A protein surface that mixes hydrophobic and charged side chains poses a double problem: a binder has to cover the nonpolar groups while offering partners to any charges it takes out of water. Our target, an HPt domain-containing protein from Alphaproteobacteria, presents such a surface, built mostly from helices. The binder is an antibody Fv. All structures here are computed, and every verdict on binding comes from a prediction about the interface rather than from a measurement.

Target sequence: MIDWERVADIRAEVGEDGFAEIISLFLDETDVVIARLAAGSADLDADLHFLKGSALNLGFHQLALRCQQTERRGGGAQAAPDLPGLVSLYHESKAEFLVAMARLTAA

Starting design: VH: EVQLVESGGGLVKPGGSLKLSCAASGFTFSNRSMSWVRQSPEKRLEWVAEVEQDEDYKYYPDTLTGRFTISRDNAKNTLYLEMTSLRSEDTAMYYCASQLFIFEYWGQGTLVTVSA VL: DIVMTQSPSSLAVSVGEKVTMSCRSSQSLSYASKKAVRLAWFQQKPGQSPKMLIYWAKYRQSGVPDRFTGSGSGTDFTLTISSVQAEDLAVYYCKQDYRGQTFGGGTKLEIK

Modelled complex:
Amino acid sequence: MIDWERVADIRAEVGEDGFAEIISLFLDETDVVIARLAAGSADLDADLHFLKGSALNLGFHQLALRCQQTERRGGGAQAAPDLPGLVSLYHESKAEFLVAMARLTAA
Amino acid sequence: EVQLVESGGGLVKPGGSLKLSCAASGFTFSNRSMSWVRQSPEKRLEWVAEVEQDEDYKYYPDTLTGRFTISRDNAKNTLYLEMTSLRSEDTAMYYCASQLFIFEYWGQGTLVTVSA
Amino acid sequence: DIVMTQSPSSLAVSVGEKVTMSCRSSQSLSYASKKAVRLAWFQQKPGQSPKMLIYWAKYRQSGVPDRFTGSGSGTDFTLTISSVQAEDLAVYYCKQDYRGQTFGGGTKLEIK
């Protein structure tokens, strides 16, 4: 679900002191986009592209794959994207990520 | 340490083609989106192309549609820019850029000169 | 395309003076909250490639001196150098990455 090698690379580059703040900024921004997707997005393509970028940056591997698949299905006579599934996957990925971060901080 | 080294620039006549390379080291290449940005002699910066970690997802500005192709070889840690139908307006320093998270790292550039 | 407009095109100041330069976007760069605006500032010293100073309008990249401050919201953004140093001689660019990437025309800072 999470690309932990990428998470480790980000942590190493940002440094321990900055990591929590920058991750918090990304998660806060992504949470708002997720809420917008759940409630009805006015610019679906922009929100999905943003979500894919956030997932790739945070190492949310399965979410990133789902966003890519959703983009590939867009256009033409394709079925509507599974937005509830994307939202659910984000919350699952975020929960796993935050549990792991809490363990690192507690140690 | 992140290192990005561009190569393949040079003098080319209008209508010609050129392929630039960017050798990357000091980071996990396959985990980063990669971009080309050029700087004209007038010092204007222009984004030219982007490729995601997934080699299939490529993006270009509308103004450059059809002449430039970005690609990457994750096995060789190398980014490419294939340029065709070159014009004098394409004369610029071409920079390779890597984005980890929100942080950008730029190479030193390779000069492309398009002149009769 | 989102157009980025910088002003002034150049300015000259003495060491120790405060400098303010502006960047305006043709549309909003805020996605979700107004805190994480997709606007970055870059510094290009003579003979060097650009380096990122500020991301998301106001956050300094690691290693950037605290005399550099980014601010602004909506479509109007400002880079401020509170006490200019000789090594700040550079061209400063703003960049949006909300949709694609576009740069402003730059502000050249000269030291008297």
């Amino acid at each position: 679900m999470i690309d932990w090698e990428r998470v480790a690379d980000i942590r190493a580059e940002v440094g321990e002191d900055g990591f929590a703040e920058i991750i918090s900024l990304f998660l806060d921004e992504t949470d708002v986009v997720i809420a917008r997707l759940a409630a009805g997005s006015a610019d679906l393509d922009a929100d999905l592209h943003f979500l894919k970028g956030s997932a790739l940056n945070l190492g949310f591997h399965q979410l990133a794959l789902r966003c890519q698949q959703t983009e590939r299905r867009g256009g033409g006579a394709q079925a509507a994207p599974d937005l509830p599934g994307l939202v659910s996957l984000y919350h699952e990925s975020k929960a796993e990520f935050l549990v792991a971060m809490a363990r690192l901080t507690a140690a | 340490e992140v290192q990005l080294v561009e190569s393949g620039g040079g003098l080319v006549k209008p209508g010609g083609s050129l392929k630039l390379s960017c050798a990357a080291s000091g980071f996990t290449f396959s985990n980063r989106s990669m971009s080309w940005v050029r700087q004209s002699p007038e010092k204007r910066l222009e984004w030219v192309a982007e490729v995601e970690q997934d080699e299939d997802y490529k993006y270009y500005p509308d103004t450059l549609t059809g002449r430039f192709t970005i690609s990457r070889d994750n096995a060789k840690n190398t980014l490419y820019l294939e340029m065709t139908s070159l014009r004098s307006e394409d004369t610029a320093m071409y920079y390779c850029a890597s984005q980890l998270f929100i942080f950008e790292y730029w190479g030193q550039g390779t000069l492309v000169t398009v002149s009769a | 395309d989102i157009v980025m407009t910088q002003s002034p095109s150049s300015l000259a100041v003495s060491v120790g003076e405060k400098v303010t330069m502006s960047c305006r976007s043709s549309q909003s760069l805020s996605y979700a909250s107004k805190k994480a605006v997709r606007l970055a500032w870059f510094q290009q010293k003579p003979g060097q490639s650009p380096k990122m100073l500020i991301y998301w309008a106001k956050y300094r990249q690691s290693g950037v001196p605290d005399r550099f401050t980014g601010s602004g919201s909506g479509t109007d953004f400002t880079l401020t150098i509170s006490s200019v140093q000789a090594e700040d001689l550079a061209v400063y660019y703003c960049k949006q990455d909300y949709r694609g990437q576009t740069f402003g025309g730059g502000t050249k800072l000269e030291i008297k």

Numbering runs sequentially along each chain and follows no antibody scheme. Binder residues carry the label VH or VL, and unlabelled residues belong to the target. Each mutant is built on, and compared with, the best design so far, called the current lead.

We begin with VH F101L and VL R38Y, which leave predicted binding essentially unchanged. VH Phe101, in CDR-H3, lies against Ile10, Ile22, Ile23, Phe26, Asn57 and Leu58, a largely hydrophobic patch. Leucine retains Ile10, Phe26 and Asn57, which may be enough. VL residue 38 only grazes the target as either arginine or tyrosine. The starting design remains the current lead.

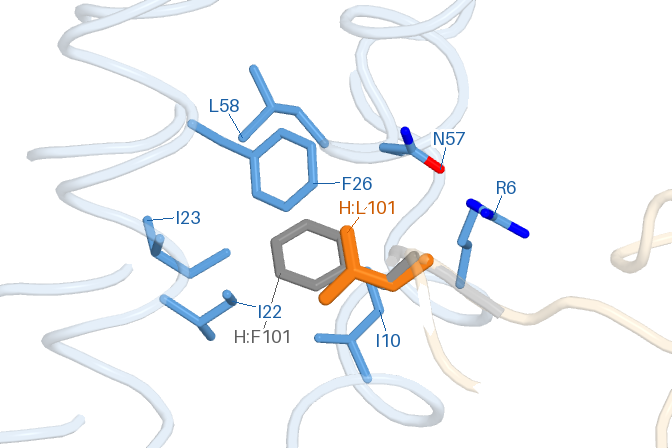
VH F101L, with the old side chain gray, the new one orange, and target residues including Ile10, Ile22 and Phe26 blue. Only one of the repeated predictions is pictured each time, with dashes for its possible hydrogen bonds; the text goes by what most predictions agree on, which may be fewer bonds.

With VH Y59H/Y105K, predicted affinity stays about level. VH Tyr59 rests on His49, and VH Tyr105 both touches and hydrogen-bonds to Glu13. Neither replacement holds a steady contact, even though lysine could in principle pair with glutamate. These tyrosine contacts therefore seem dispensable, but the mutations bring no gain and are dropped.

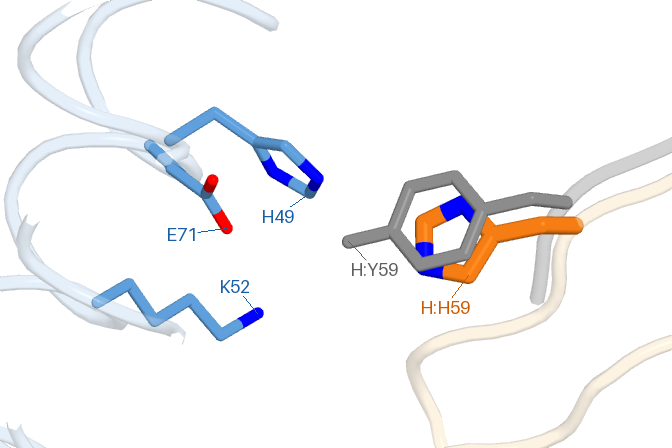
VH Y59H beside target His49, Lys52 and Glu71.

Next come VH Y57E and VL S33T, and predicted affinity rises. In CDR-H2, VH Tyr57 merely brushes a polar cluster, whereas glutamate forms salt bridges with Lys52 and Arg72 and hydrogen-bonds to Gln68. VL Thr33 preserves the serine's hydrogen bond to Glu29. Elsewhere, VH Asn31 gains a hydrogen bond to Asp9, and VH Asp56 loses its bridge to Arg72. Charge complementarity is the likeliest explanation, although neither mutation is tested alone. This mutant becomes the current lead.

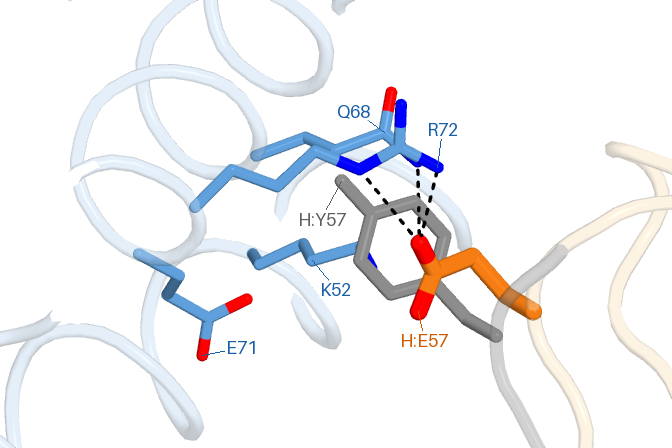
VH Y57E with target Lys52, Gln68, Glu71 and Arg72.

For VL T33Q/Y59L, predicted binding is sharply reduced. In the current lead, VL Thr33 hydrogen-bonds to Glu29, while VL Tyr59 in CDR-L2 covers Ile22 and Leu25. The mutant cannot be placed reliably on the target, so there are no new contacts to explain the loss. It is set aside.

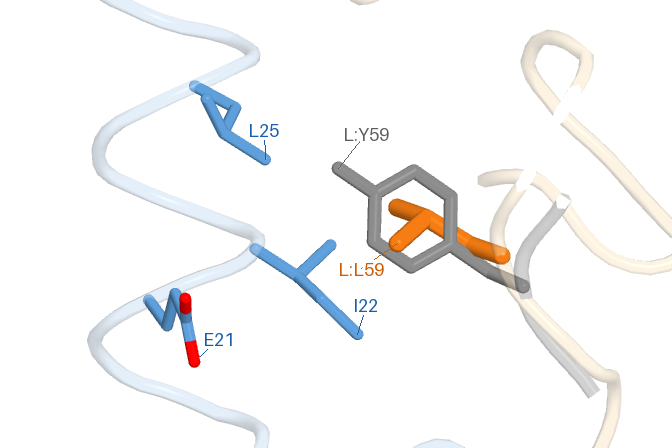
VL Y59L near target Glu21, Ile22 and Leu25.

Pairing VH F101L with VL A36I makes little difference to predicted affinity. Leucine touches Ile10, Ile22, Phe26 and Asn57, just as phenylalanine does in the current lead. In CDR-L1, VL Ala36 hardly reaches Glu29, while isoleucine settles against it and Leu25. VL Arg38 gains a salt bridge to Glu29, but VH Glu57 loses its bridge to Lys52, so gains and losses may cancel. The current lead stands.

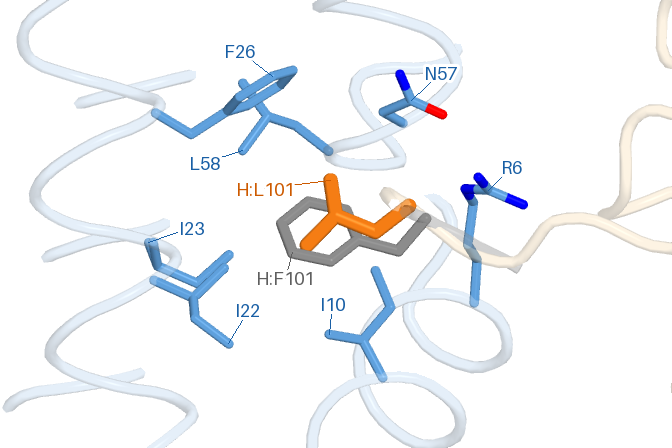
VH F101L among target Ile10, Ile22, Phe26 and Asn57.

When VH N31T/F101Y is introduced, predicted affinity falls. VH Thr31, in CDR-H1, still hydrogen-bonds to Arg6 but lacks the asparagine's bond to Asp9. VH Tyr101 leaves Ile22, Phe26 and Asn57 and lies against Arg6 and Ile10, perhaps because its hydroxyl is costly to bury in the hydrophobic patch. VH Glu57 also lets go of Lys52 and Gln68. Neither mutation is kept.

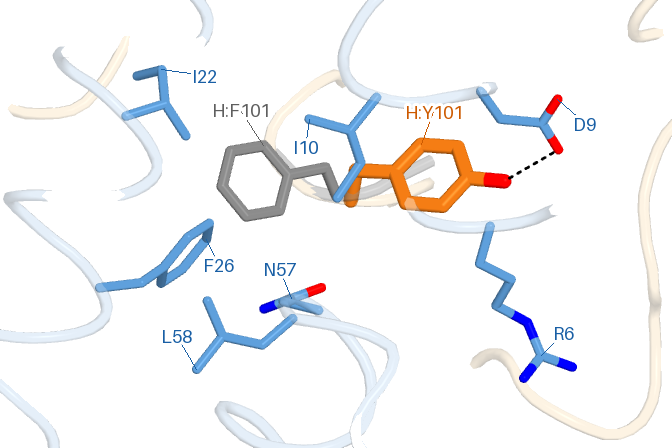
VH F101Y with target Arg6, Ile10, Ile22 and Phe26.

The mutant carrying VH L100I and VL W56Q shows a steep fall in predicted affinity and is discarded. Beforehand, VH Leu100 contacts Arg6, Asp9 and Ile10, and VL Trp56 covers Leu25 and Phe26. Afterwards, the modelled complex is too uncertain to interpret. Branching closer to the backbone could disturb CDR-H3, or a polar amide could be a poor cover for hydrophobic residues, and we cannot separate these possibilities.

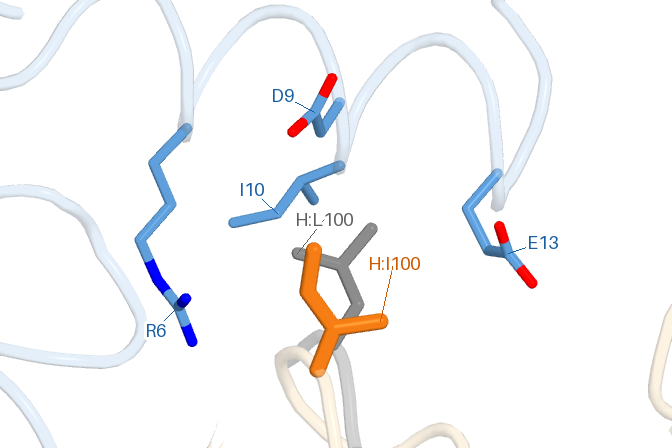
VH L100I beside target Arg6, Asp9, Ile10 and Glu13.

With VH D54S and VL A36I, predicted binding is improved. VH residue 54 only skims Gln68, before and after. VL Ile36 again reaches Leu25 and Glu29, and VL Trp56 extends to Ile22, although the hydrogen bonds from VH Asn31 to Asp9 and VL Thr33 to Glu29 disappear. Added nonpolar contact plausibly helps, as may removing a charge from an acidic loop. Since VL A36I gives no net gain alongside VH F101L, it cannot take sole credit. Both mutations enter the current lead.

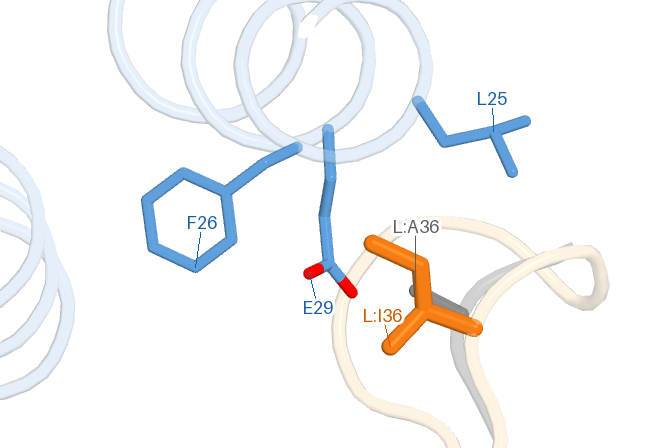
VL A36I with target Leu25, Phe26 and Glu29.

VH F101L/F103I lowers predicted affinity and is not retained. VH Leu101 gives up Ile22 and Leu58, while VH Ile103 keeps Glu13 but loses Val14. The backbone hydrogen bond from VL Ala32 to Glu29 also goes. Because VH F101L is tolerated in earlier mutants, suspicion falls on VH F103I, or on removing both rings at once.

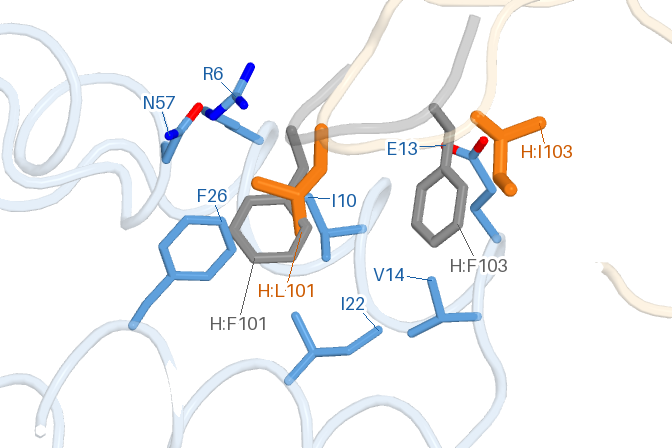
VH F101L/F103I among target Ile10, Glu13, Val14, Ile22 and Phe26.

In the VH D56Y/F101I mutant, predicted binding is reduced. VH Asp56, which bridges to Arg72 again in the current lead, becomes a tyrosine that scarcely meets it. VH Ile101 loses Ile22 and Leu58. Leucine sheds those same contacts in the first mutant without evident cost, so the missing charge or isoleucine's shape may matter more. We keep the current lead.

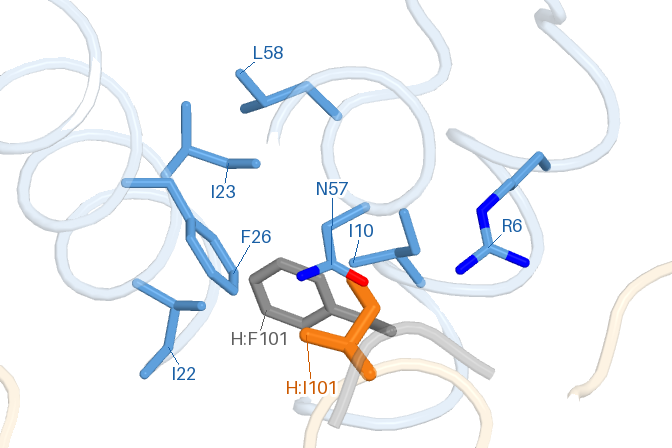
VH F101I with target Ile10, Ile22, Phe26 and Leu58.

Combine VH F101V with VL Y55V, and predicted affinity falls. VH Val101 sits by Asp9, Ile10 and Glu13, away from most of the hydrophobic patch, and neighbouring VH Leu100 loses its packing. Valine may be too short to hold the loop in place. The framework mutation also removes the contact between VL Tyr55 and Ile22. This pair is left behind.

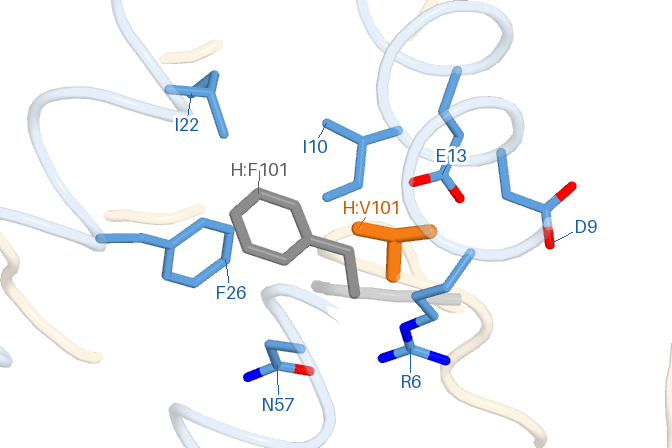
VH F101V near target Asp9, Ile10, Glu13 and Phe26.

VH N31S/I102V leaves predicted binding about the same. The hydrogen bond from VH residue 31 to Arg6 uses the backbone, so serine can make it as well as asparagine. VH residue 102 has no lasting target contact in either form. With nothing gained, the current lead stays.

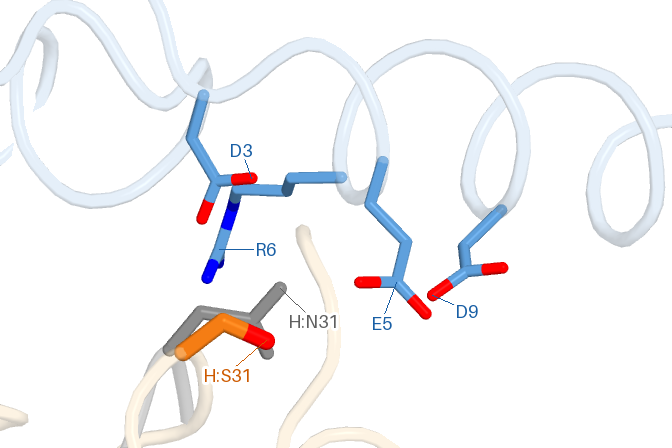
VH N31S beside target Asp3, Glu5, Arg6 and Asp9.

After VH E52Q and VL Y31R, predicted affinity drops sharply. VH Glu52 forms a salt bridge with Lys52 and touches Leu56, and neutral glutamine does neither. VL Tyr31 fits against Val33, Ala46 and Phe50, hydrogen-bonding to the backbone of Ala46 and Asp47 and to the Asp47 side chain. Arginine retains only Phe50. Either loss could be serious, and both mutations are rejected.

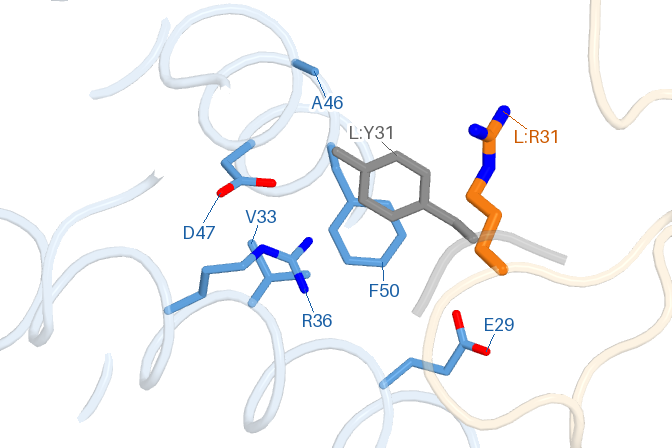
VL Y31R with target Val33, Ala46, Asp47 and Phe50.

For VL A32H/Q61K, predicted binding is reduced. VL His32 keeps the backbone hydrogen bond to Glu29 and the contact with Val32, but no longer nestles against Glu29. Next door, VL Tyr31 loses Val33 and its bonds to the target backbone, suggesting that the bulkier histidine displaces it. VL Gln61 has only a marginal contact with Glu13 to lose. The mutant is not adopted.

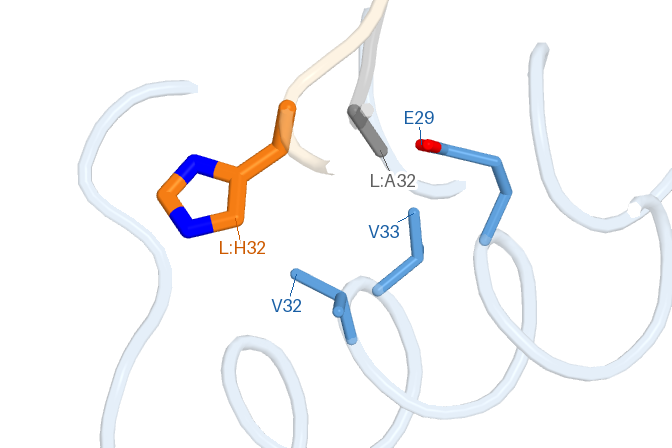
VL A32H beside target Glu29, Val32 and Val33.

VL I36N/W56I holds predicted affinity roughly steady. VL Asn36 trades Leu25 for Phe26 and adds a hydrogen bond to Glu29. VL Ile56 covers Ile22, Leu25 and Phe26 as tryptophan does, so an aromatic ring seems unnecessary there. The current lead is retained.

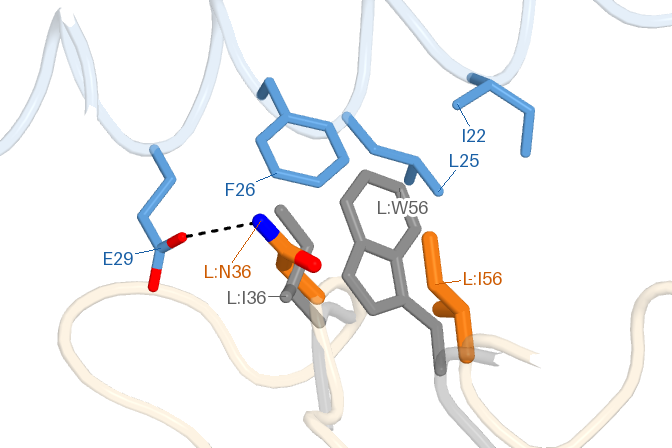
VL I36N/W56I with target Ile22, Leu25, Phe26 and Glu29.

The best design overall carries VH D54S/Y57E and VL S33T/A36I. Its predicted binding is greatly improved over the start, and its interface is modelled with moderate confidence.

Final design: VH: EVQLVESGGGLVKPGGSLKLSCAASGFTFSNRSMSWVRQSPEKRLEWVAEVEQSEDEKYYPDTLTGRFTISRDNAKNTLYLEMTSLRSEDTAMYYCASQLFIFEYWGQGTLVTVSA VL: DIVMTQSPSSLAVSVGEKVTMSCRSSQSLSYATKKIVRLAWFQQKPGQSPKMLIYWAKYRQSGVPDRFTGSGSGTDFTLTISSVQAEDLAVYYCKQDYRGQTFGGGTKLEIK

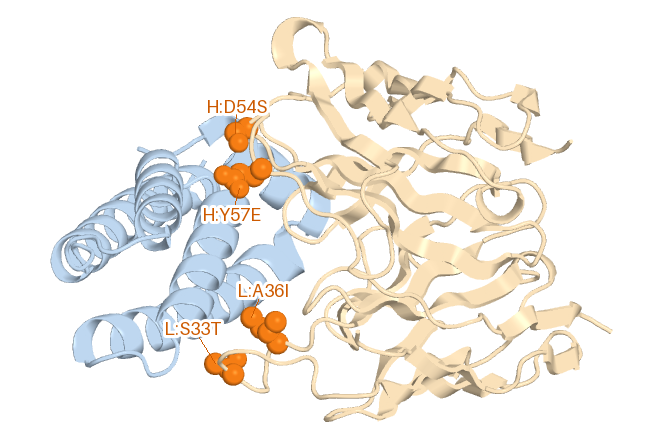
The whole final complex, with the target pale blue, the binder pale orange and the mutated side chains as orange spheres.

What does this target want from a binder? Because the mutations come in pairs, preferences at single positions remain inferences. Facing Lys52 and Arg72, the predictions favor carboxylates at VH 52, 56 and 57, while VH 54 can be small and neutral. Over Ile10, Val14, Ile22 and Phe26, they favor a hydrophobic CDR-H3 with VH Leu100, VH Phe101 and VH Phe103, although leucine can serve at VH 101 in some settings.

Along Ile22 and Leu25, the predictions favor nonpolar cover from VL Tyr55, VL Tyr59 and a tryptophan or isoleucine at VL 56, with a side chain at VL 36 long enough to reach the helix. VL Tyr31 supplies both a ring and a hydroxyl near Asp47 and Phe50, and appears best served by a small neighbour at VL 32. The changes to avoid, as far as predicted affinity goes, are neutralizing VH 52 or 56, placing tyrosine or a β-branched residue at VH 101, making VL 56 polar, and replacing or crowding VL Tyr31.